# Shaping a nanobody against a Zn-ribbon OB-fold protein

The surface our binder covers is a patch of strands and loops on a Zn-ribbon domain-containing OB-fold protein from Alphaproteobacteria. It mixes acidic and basic side chains with small hydrophobic spots and accessible backbone. The binder is a 117-residue nanobody, numbered sequentially along its chain rather than by an antibody scheme.

Target sequence: MAEDKNTLDPDADPYWEGAAKGVLRYRRCTNCSIAIFYPRSICPNCGATDPKWAVSEGAGVVYACTTVHRAPPAFAERAPYTVLLVDLDEGFRMMGGLLSEPCETTVVVGDRVTVTFTDGPDGRPAPYFKPV

Starting nanobody: EVQLVESGGGLVQPGGSLRLSCAASGGTSYIAEMGWFRQAPGKEREFVAAIGLRLGKPAYADSVKGRFTISADNSKNTAYLQMNSLKPEDTAVYYCAKSSYNEWADWGQGTLVTVSS

Structure prediction before any mutation:
């Protein structure tokens, strides 16, 4: 793996550009209108190419949550931590962490949450969710 | 499991109007968007319109823009398709679907719309 200090957010990647600004970007199929989450460039529903970029309001509902007890080395000091799958109101699903600040932050399936971006273990912005 | 029930189809003269409804019932899943598709005899199913139940943002196929209006009532998990200025080429079975993880899923049984003089 190349040292990526100069490639942390390639100029041509709108997702990472948005994440650096705290903005959740996703894609929308121009043929069947289904919402698509990064990194797909082909609509998984109808096969149309070049879906357009859009900005999510960042709110959704917890679809699933789990606790990671045995993390990979890059995440070892953060275990145990909660990983969420969230259904965004725009109609796409994404993974993110549970923001543990302030203390006692908990969520269950069905809770409403909003996204924020904070530094991940590799120094790139990573999505974290908090209760509404 | 979520069940989608369409209603409002029927026979109408060219230039007329119909209003379709799609109500989601059963199941416990969150529904972000609902959409309408149609299939005429001998043709592939095509997108007509979609709307976010909470966000209210509509989208339309070019062939229906200006004539059809989609709306939603999030409190009832229901989407409506107001179809005005109907043409014979709008004749099709209209299907409702909901969004589910990168696809339109949980399709209704369809409601027939016939536009004929």
């Amino acid at each position: 793996m190349a040292e990526d200090k100069n490639t942390l957010d390639p100029d041509a990647d709108p997702y990472w550009e948005g994440a650096a600004k705290g903005v959740l970007r996703y894609r929308r199929c121009t043929n069947c209108s289904i919402a698509i989450f990064y990194p797909r460039s082909i609509c998984p529903n109808c096969g149309a190419t070049d879906p357009k970029w859009a900005v999510s309001e960042g709110a959704g509902v917890v679809y699933a949550c789990t606790t990671v007890h045995r993390a990979p080395p890059a995440f070892a000091e953060r275990a145990p931590y909660t990983v969420l799958l969230v259904d965004l109101d725009e109609g796409f699903r994404m993974m993110g962490g549970l923001l543990s600040e302030p203390c006692e932050t908990t969520v269950v399936v069905g809770d409403r949450v909003t996204v924020t971006f904070t530094d991940g273990p590799d120094g790139r912005p990573a999505p974290y969710f908090k209760p509404v | 499991e979520v069940q989608l029930v369409e209603s409002g189809g029927g026979l109408v003269q060219p230039g007329g109007s119909l209003r379709l409804s799609c109500a989601a019932s059963g199941g416990t899943s969150y529904i972000a968007e609902m959409g309408w598709f149609r299939q005429a005899p001998g043709k592939e199913r095509e997108f007509v319109a979609a709307i976010g139940l909470r966000l209210g943002k509509p989208a339309y196929a070019d062939s229906v823009k200006g004539r059809f209006t989609i709306s939603a009532d999030n409190s009832k998990n229901t989407a409506y398709l107001q179809m005005n200025s109907l043409k014979p080429e709008d004749t099709a079975v209209y299907y409702c679907a909901k969004s589910s993880y990168n696809e339109w899923a949980d399709w209704g049984q369809g409601t027939l719309v016939t536009v004929s003089s």

Every structure and binding outcome here is a computed prediction, with no experiment behind it. Each step mutates the running best, initially the starting nanobody, and is compared with it.

## Step 1: E103Y

With the running best as the baseline, E103Y sharply lowers predicted affinity for the target. The binder's Glu103, in CDR3, rests against the target's Asn45. With a neutral aromatic ring replacing the acid, no reliable binding arrangement emerges. That one original contact does not explain so large a loss.

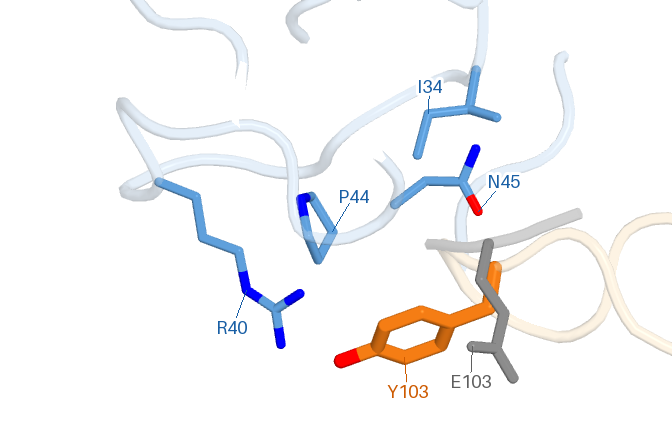
E103Y near the target's Ile34, Arg40, Pro44 and Asn45, with the old side chain gray, the new one orange and target residues blue. In every panel, a dashed line is a polar contact in that particular model; the text counts only contacts that most of the models share.

## Step 2: A32E

A32E, within the binder's CDR1, is predicted to strongly disfavor binding. Ala32 lies against the target's Asp89, and the glutamate variant has no dependable placement. A longer, negative side chain probably brings both crowding and repulsion beside that aspartate.

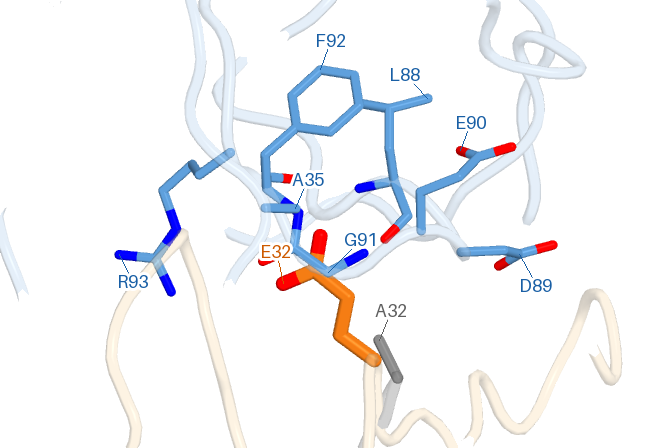
A32E overlaid on the earlier pose, near the target's Asp89, Glu90 and Gly91.

## Step 3: W104T

Relative to the running best, W104T makes the modelled interaction much weaker. Trp104, in CDR3, hydrogen-bonds to the backbone of the target's Cys32 and leans on Ile34, while its own backbone bonds to the target's Asn45. The threonine variant finds no convincing fit, plausibly because a short side chain cannot match the indole's reach and surface.

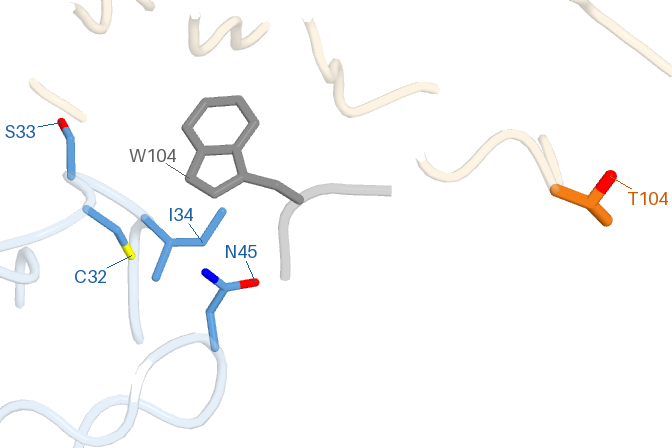
W104T overlaid on the earlier pose, beside the target's Cys32, Ile34 and Asn45.

## Step 4: E103D

The E103D variant's predicted affinity appears far lower than that of the running best. Aspartate keeps the charge but shortens the side chain that meets the target's Asn45, and the complex becomes uncertain. Negative charge alone therefore seems insufficient here.

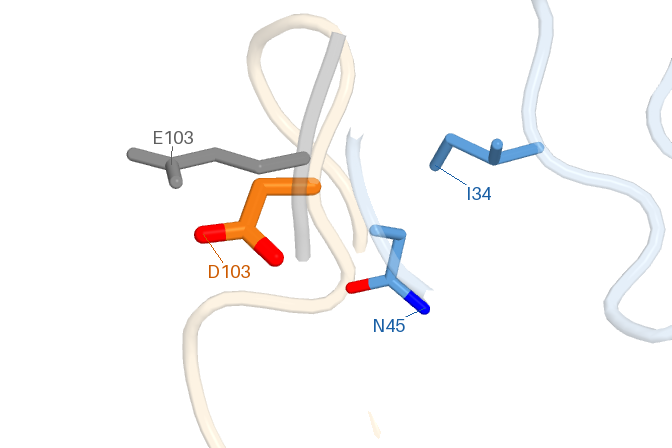
E103D beside the target's Ile34 and Asn45.

## Step 5: K57N

With K57N, affinity is expected to decrease steeply. Lys57, in the binder's CDR2, forms a salt bridge with the target's Glu57. Asparagine is shorter and uncharged, and the loss of that pairing is the likely reason the variant has no well-defined position on the target.

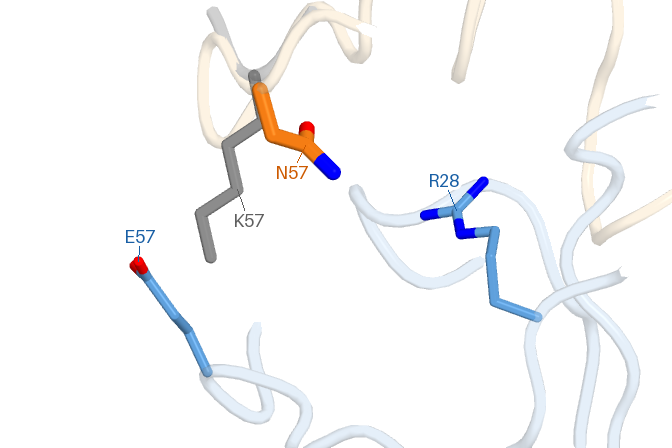
K57N overlaid on the earlier pose, near the target's Arg28 and Glu57.

## Step 6: Y30L

The predicted consequence of Y30L is greatly weakened binding. Tyr30, in CDR1, lies against the target's Val61 and Asp89 and hydrogen-bonds to the latter. Leucine yields no trustworthy complex. It remains hydrophobic but gives up both ring and hydroxyl, so this step cannot tell us which matters more.

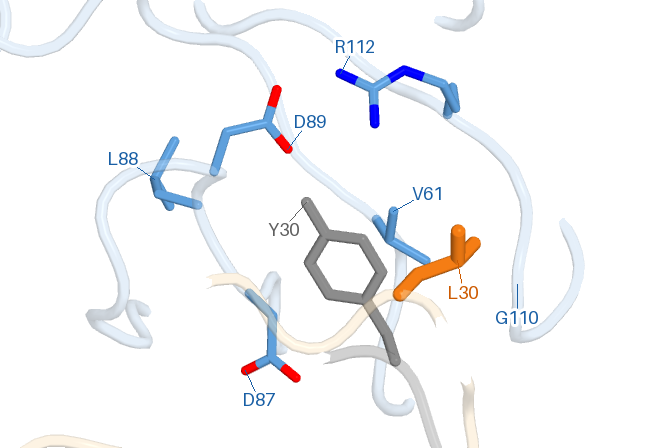
Y30L near the target's Val61, Asp87 and Asp89.

## Step 7: E33Q

Against the running best, E33Q raises predicted affinity. The binder's Glu33, in CDR1, forms a salt bridge with the target's Arg28 but also presses against the target's Glu90. Gln33 hydrogen-bonds to Arg28 and keeps the Glu90 contact.

Why might giving up a salt bridge help? A reasonable inference is that the neutral amide removes repulsion from Glu90 while still offering Arg28 a polar partner. We have to judge a charge by all its neighbors. E33Q is carried forward in the new running best.

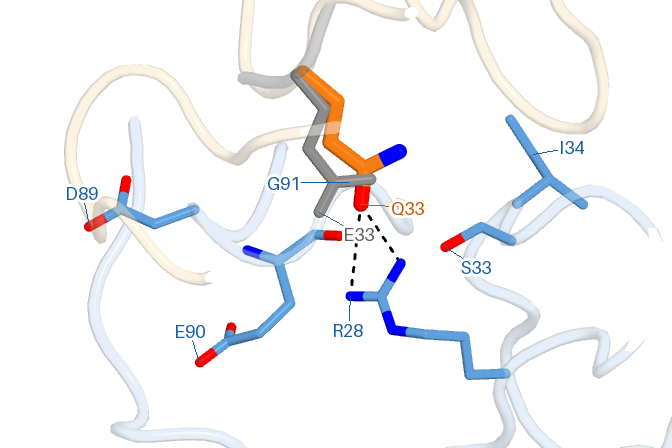
E33Q near the target's Arg28, Ser33 and Glu90.

## Step 8: N102S+W104V

N102S+W104V, both within CDR3, strongly disfavors binding in the prediction. The binder's Asn102 touches the target's Pro44, and Trp104 covers the target's Cys32 and Ile34. With both side chains shrunk, no credible complex forms. Valine cannot supply the indole's hydrogen bond, but we cannot divide the loss between the two mutations.

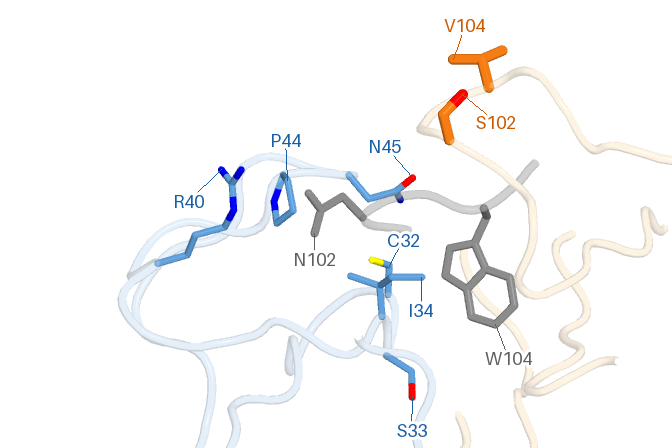
N102S+W104V overlaid on the earlier pose, near the target's Cys32, Ile34, Pro44 and Asn45.

## Step 9: N102Y

Relative to the running best, N102Y makes the predicted interaction far weaker. A bulky ring replaces the compact amide beside the target's Pro44, and the binder's placement becomes unreliable. Aromatic rings often sit well on proline, but this position may need asparagine's particular size and polarity.

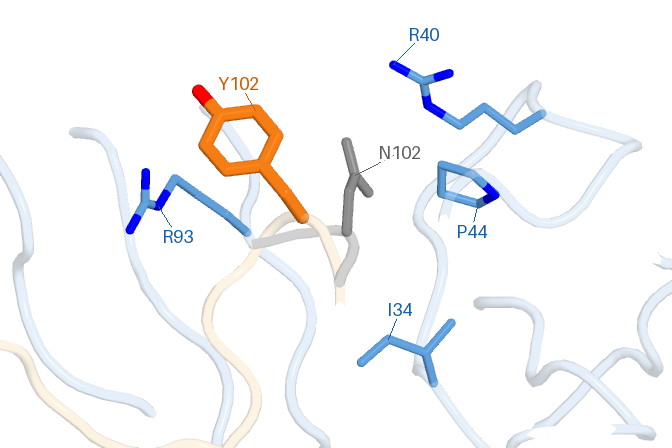
N102Y overlaid on the earlier pose, near the target's Ile34, Arg40 and Pro44.

## Step 10: Q33F

Seemingly, the Q33F variant's computed affinity is much lower than that of the running best. Gln33 hydrogen-bonds to the target's Arg28 and touches Glu90, whereas the phenylalanine variant has no settled pose. Both residues are neutral, so being uncharged is not enough. The site probably wants a flexible, polar side chain.

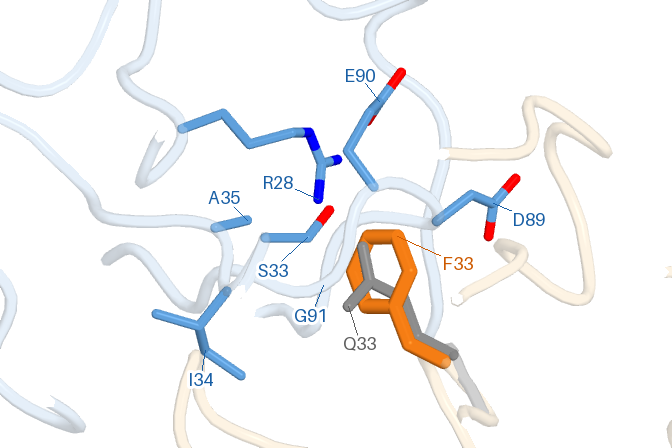
Q33F overlaid on the earlier pose, near the target's Arg28, Ser33 and Glu90.

## Step 11: A59S+N102T

In the event of A59S+N102T, predicted affinity drops a long way. Ala59, in CDR2, only grazes the target's Ser33, while Asn102 meets the target's Pro44. The variant cannot be placed with confidence. Branched threonine may be a poor substitute for asparagine, although neither mutation is tested alone.

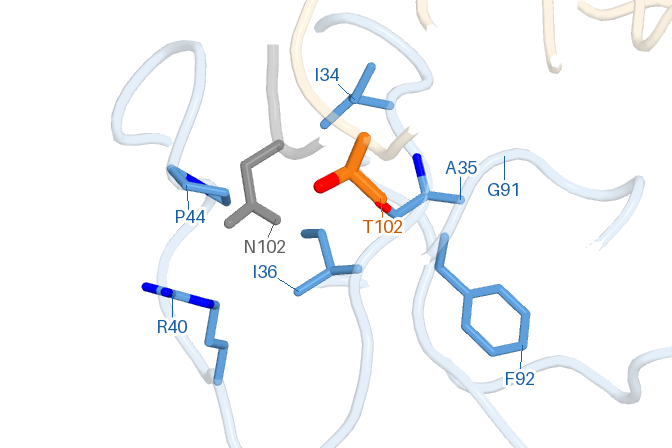
N102T overlaid on the earlier pose, near the target's Ile34, Arg40 and Pro44.

## Step 12: W104N

The modelled consequence of W104N is severely weakened binding. Asparagine can donate a hydrogen bond, as Trp104 does to the backbone of the target's Cys32, yet no dependable complex results. The donor presumably needs the indole's reach, along with its broad face against the target's Cys32 and Ile34.

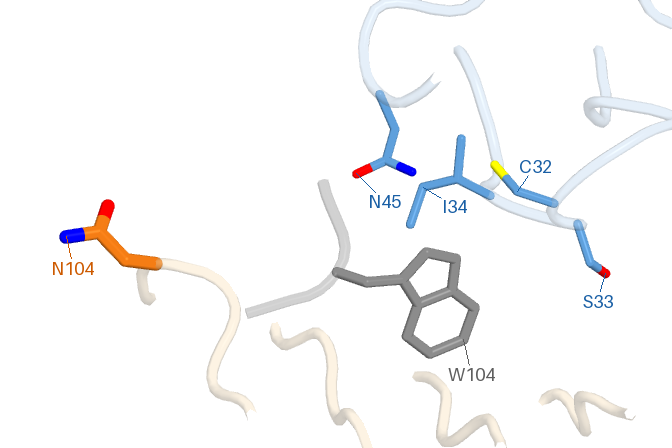
W104N overlaid on the earlier pose, beside the target's Cys32, Ile34 and Asn45.

## Step 13: Y30F

With the running best as the baseline, Y30F greatly lowers predicted affinity. Here Tyr30 contacts the target's Val61, Asp87 and Asp89 and hydrogen-bonds to Asp89. Phe30 merely brushes the target's Leu88. The binder's Gln33 also leaves Glu90 and gains hydrogen bonds to the target's Ser33, including its backbone.

Only a hydroxyl has been removed. Taken with Y30L, this suggests that tyrosine's polar tip helps seat the ring on this partly acidic patch.

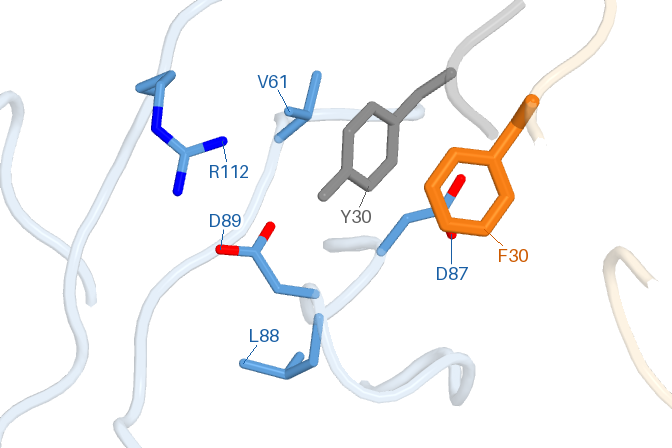
Y30F near the target's Val61, Asp87, Leu88 and Asp89.

## Step 14: G52L+E103Y

G52L+E103Y, within the binder's CDR2 and CDR3, is predicted to favor binding. Gly52 has no consistent target contact, whereas Leu52 nestles against the target's Arg28 and Glu90, probably using the nonpolar stretches of their side chains. Tyr103 keeps the contact with the target's Asn45 and adds Pro44.

Other contacts shift too. The binder's Tyr101 gains a hydrogen bond to the target's Arg93, and Tyr30 no longer rests on Asp89. Gln33 lets go of Arg28 and Glu90 and bonds to the backbone of the target's Ser33.

Recall that E103Y alone fares badly in the starting design. Its effect may depend on Leu52 or Gln33, or Leu52 may outweigh a cost. Without G52L alone, we cannot assign the credit. Both mutations join E33Q in the running best.

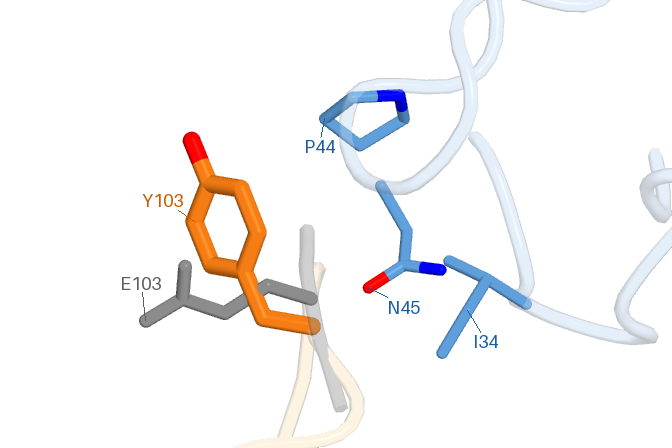
E103Y beside the target's Ile34, Pro44 and Asn45.

## Step 15: W104S

Relative to the new running best, W104S makes the computed interaction much weaker. Trp104 still bonds to the target's Cys32 and Asn45 and covers Ile34, while the serine variant has no secure placement. Tiny serine would probably leave most of that surface bare.

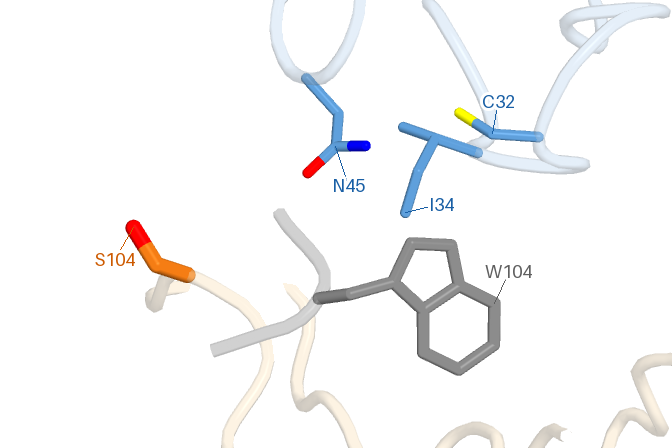
W104S overlaid on the earlier pose, beside the target's Cys32, Ile34 and Asn45.

## Step 16: W104T

The W104T variant's predicted affinity again appears far lower than that of the running best. As in step 3, no convincing complex forms without the indole against the target's Cys32 and Ile34. The mutations gained since then do not seem to compensate.

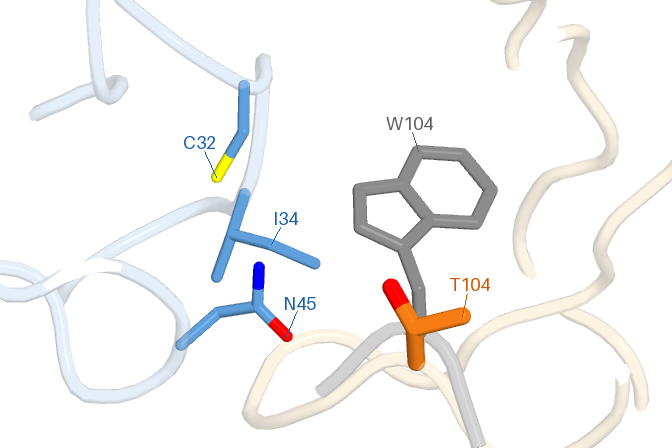
W104T overlaid on the earlier pose, beside the target's Cys32, Ile34 and Asn45.

## Step 17: L55P+W104K

With L55P+W104K, affinity is expected to fall sharply. Leu55, in CDR2, lies against the target's Asp89 and Glu90, and Trp104 against its Cys32 and Ile34. The variant's pose is unresolved. Proline may distort the loop, and lysine has length but no flat ring, so either mutation could be responsible.

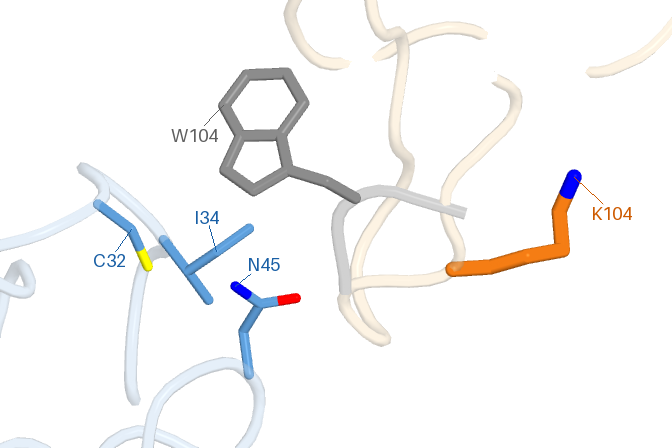
W104K overlaid on the earlier pose, beside the target's Cys32, Ile34 and Asn45.

## What the target wants from a binder

The best design overall is E33Q+G52L+E103Y, from step 14. It is predicted to bind far better than the start, with a confidently modelled interface.

Final nanobody: EVQLVESGGGLVQPGGSLRLSCAASGGTSYIAQMGWFRQAPGKEREFVAAILLRLGKPAYADSVKGRFTISADNSKNTAYLQMNSLKPEDTAVYYCAKSSYNYWADWGQGTLVTVSS

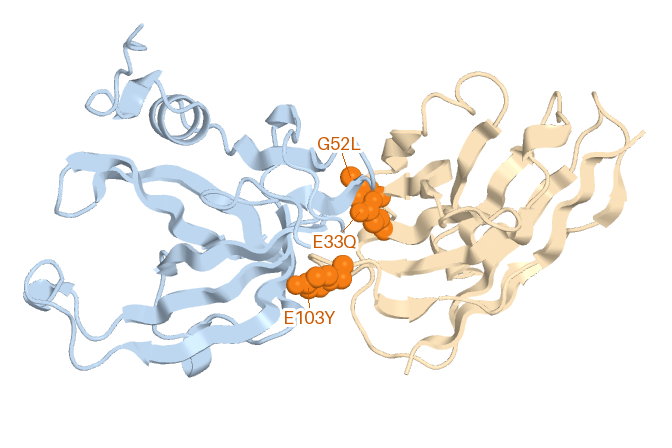
The whole final complex, with the target pale blue, the binder pale orange and side chains differing from the start as orange spheres.

In CDR3, the predictions favor Trp104, whose large ring and hydrogen bond engage the target's Cys32 and Ile34. Every variant lacking it does far worse. They also favor compact, polar Asn102, which touches the target's Pro44 and bonds backbone to backbone with Asn45. Tyr103 fits over those same two residues, though it is favored only in combination, and Tyr101 bonds to the target's Arg93.

In CDR1, the predictions favor Tyr30, hydroxyl included, against the target's Val61 and Asp87, and a neutral amide at position 33. In CDR2, they favor positive Lys57 opposite the target's Glu57, while Leu52 and Leu55 lay nonpolar side chains along the target's Arg28, Asp89 and Glu90. The binder's Arg54 and framework Phe47 also make contact but are untested.

The predictions argue against acids at binder positions 32 and 33, near the target's Asp89 and Glu90, and against phenylalanine at 33 or tyrosine at 102. Even conservative swaps call for caution, since losing Tyr30's hydroxyl is enough to unsettle the modelled interface.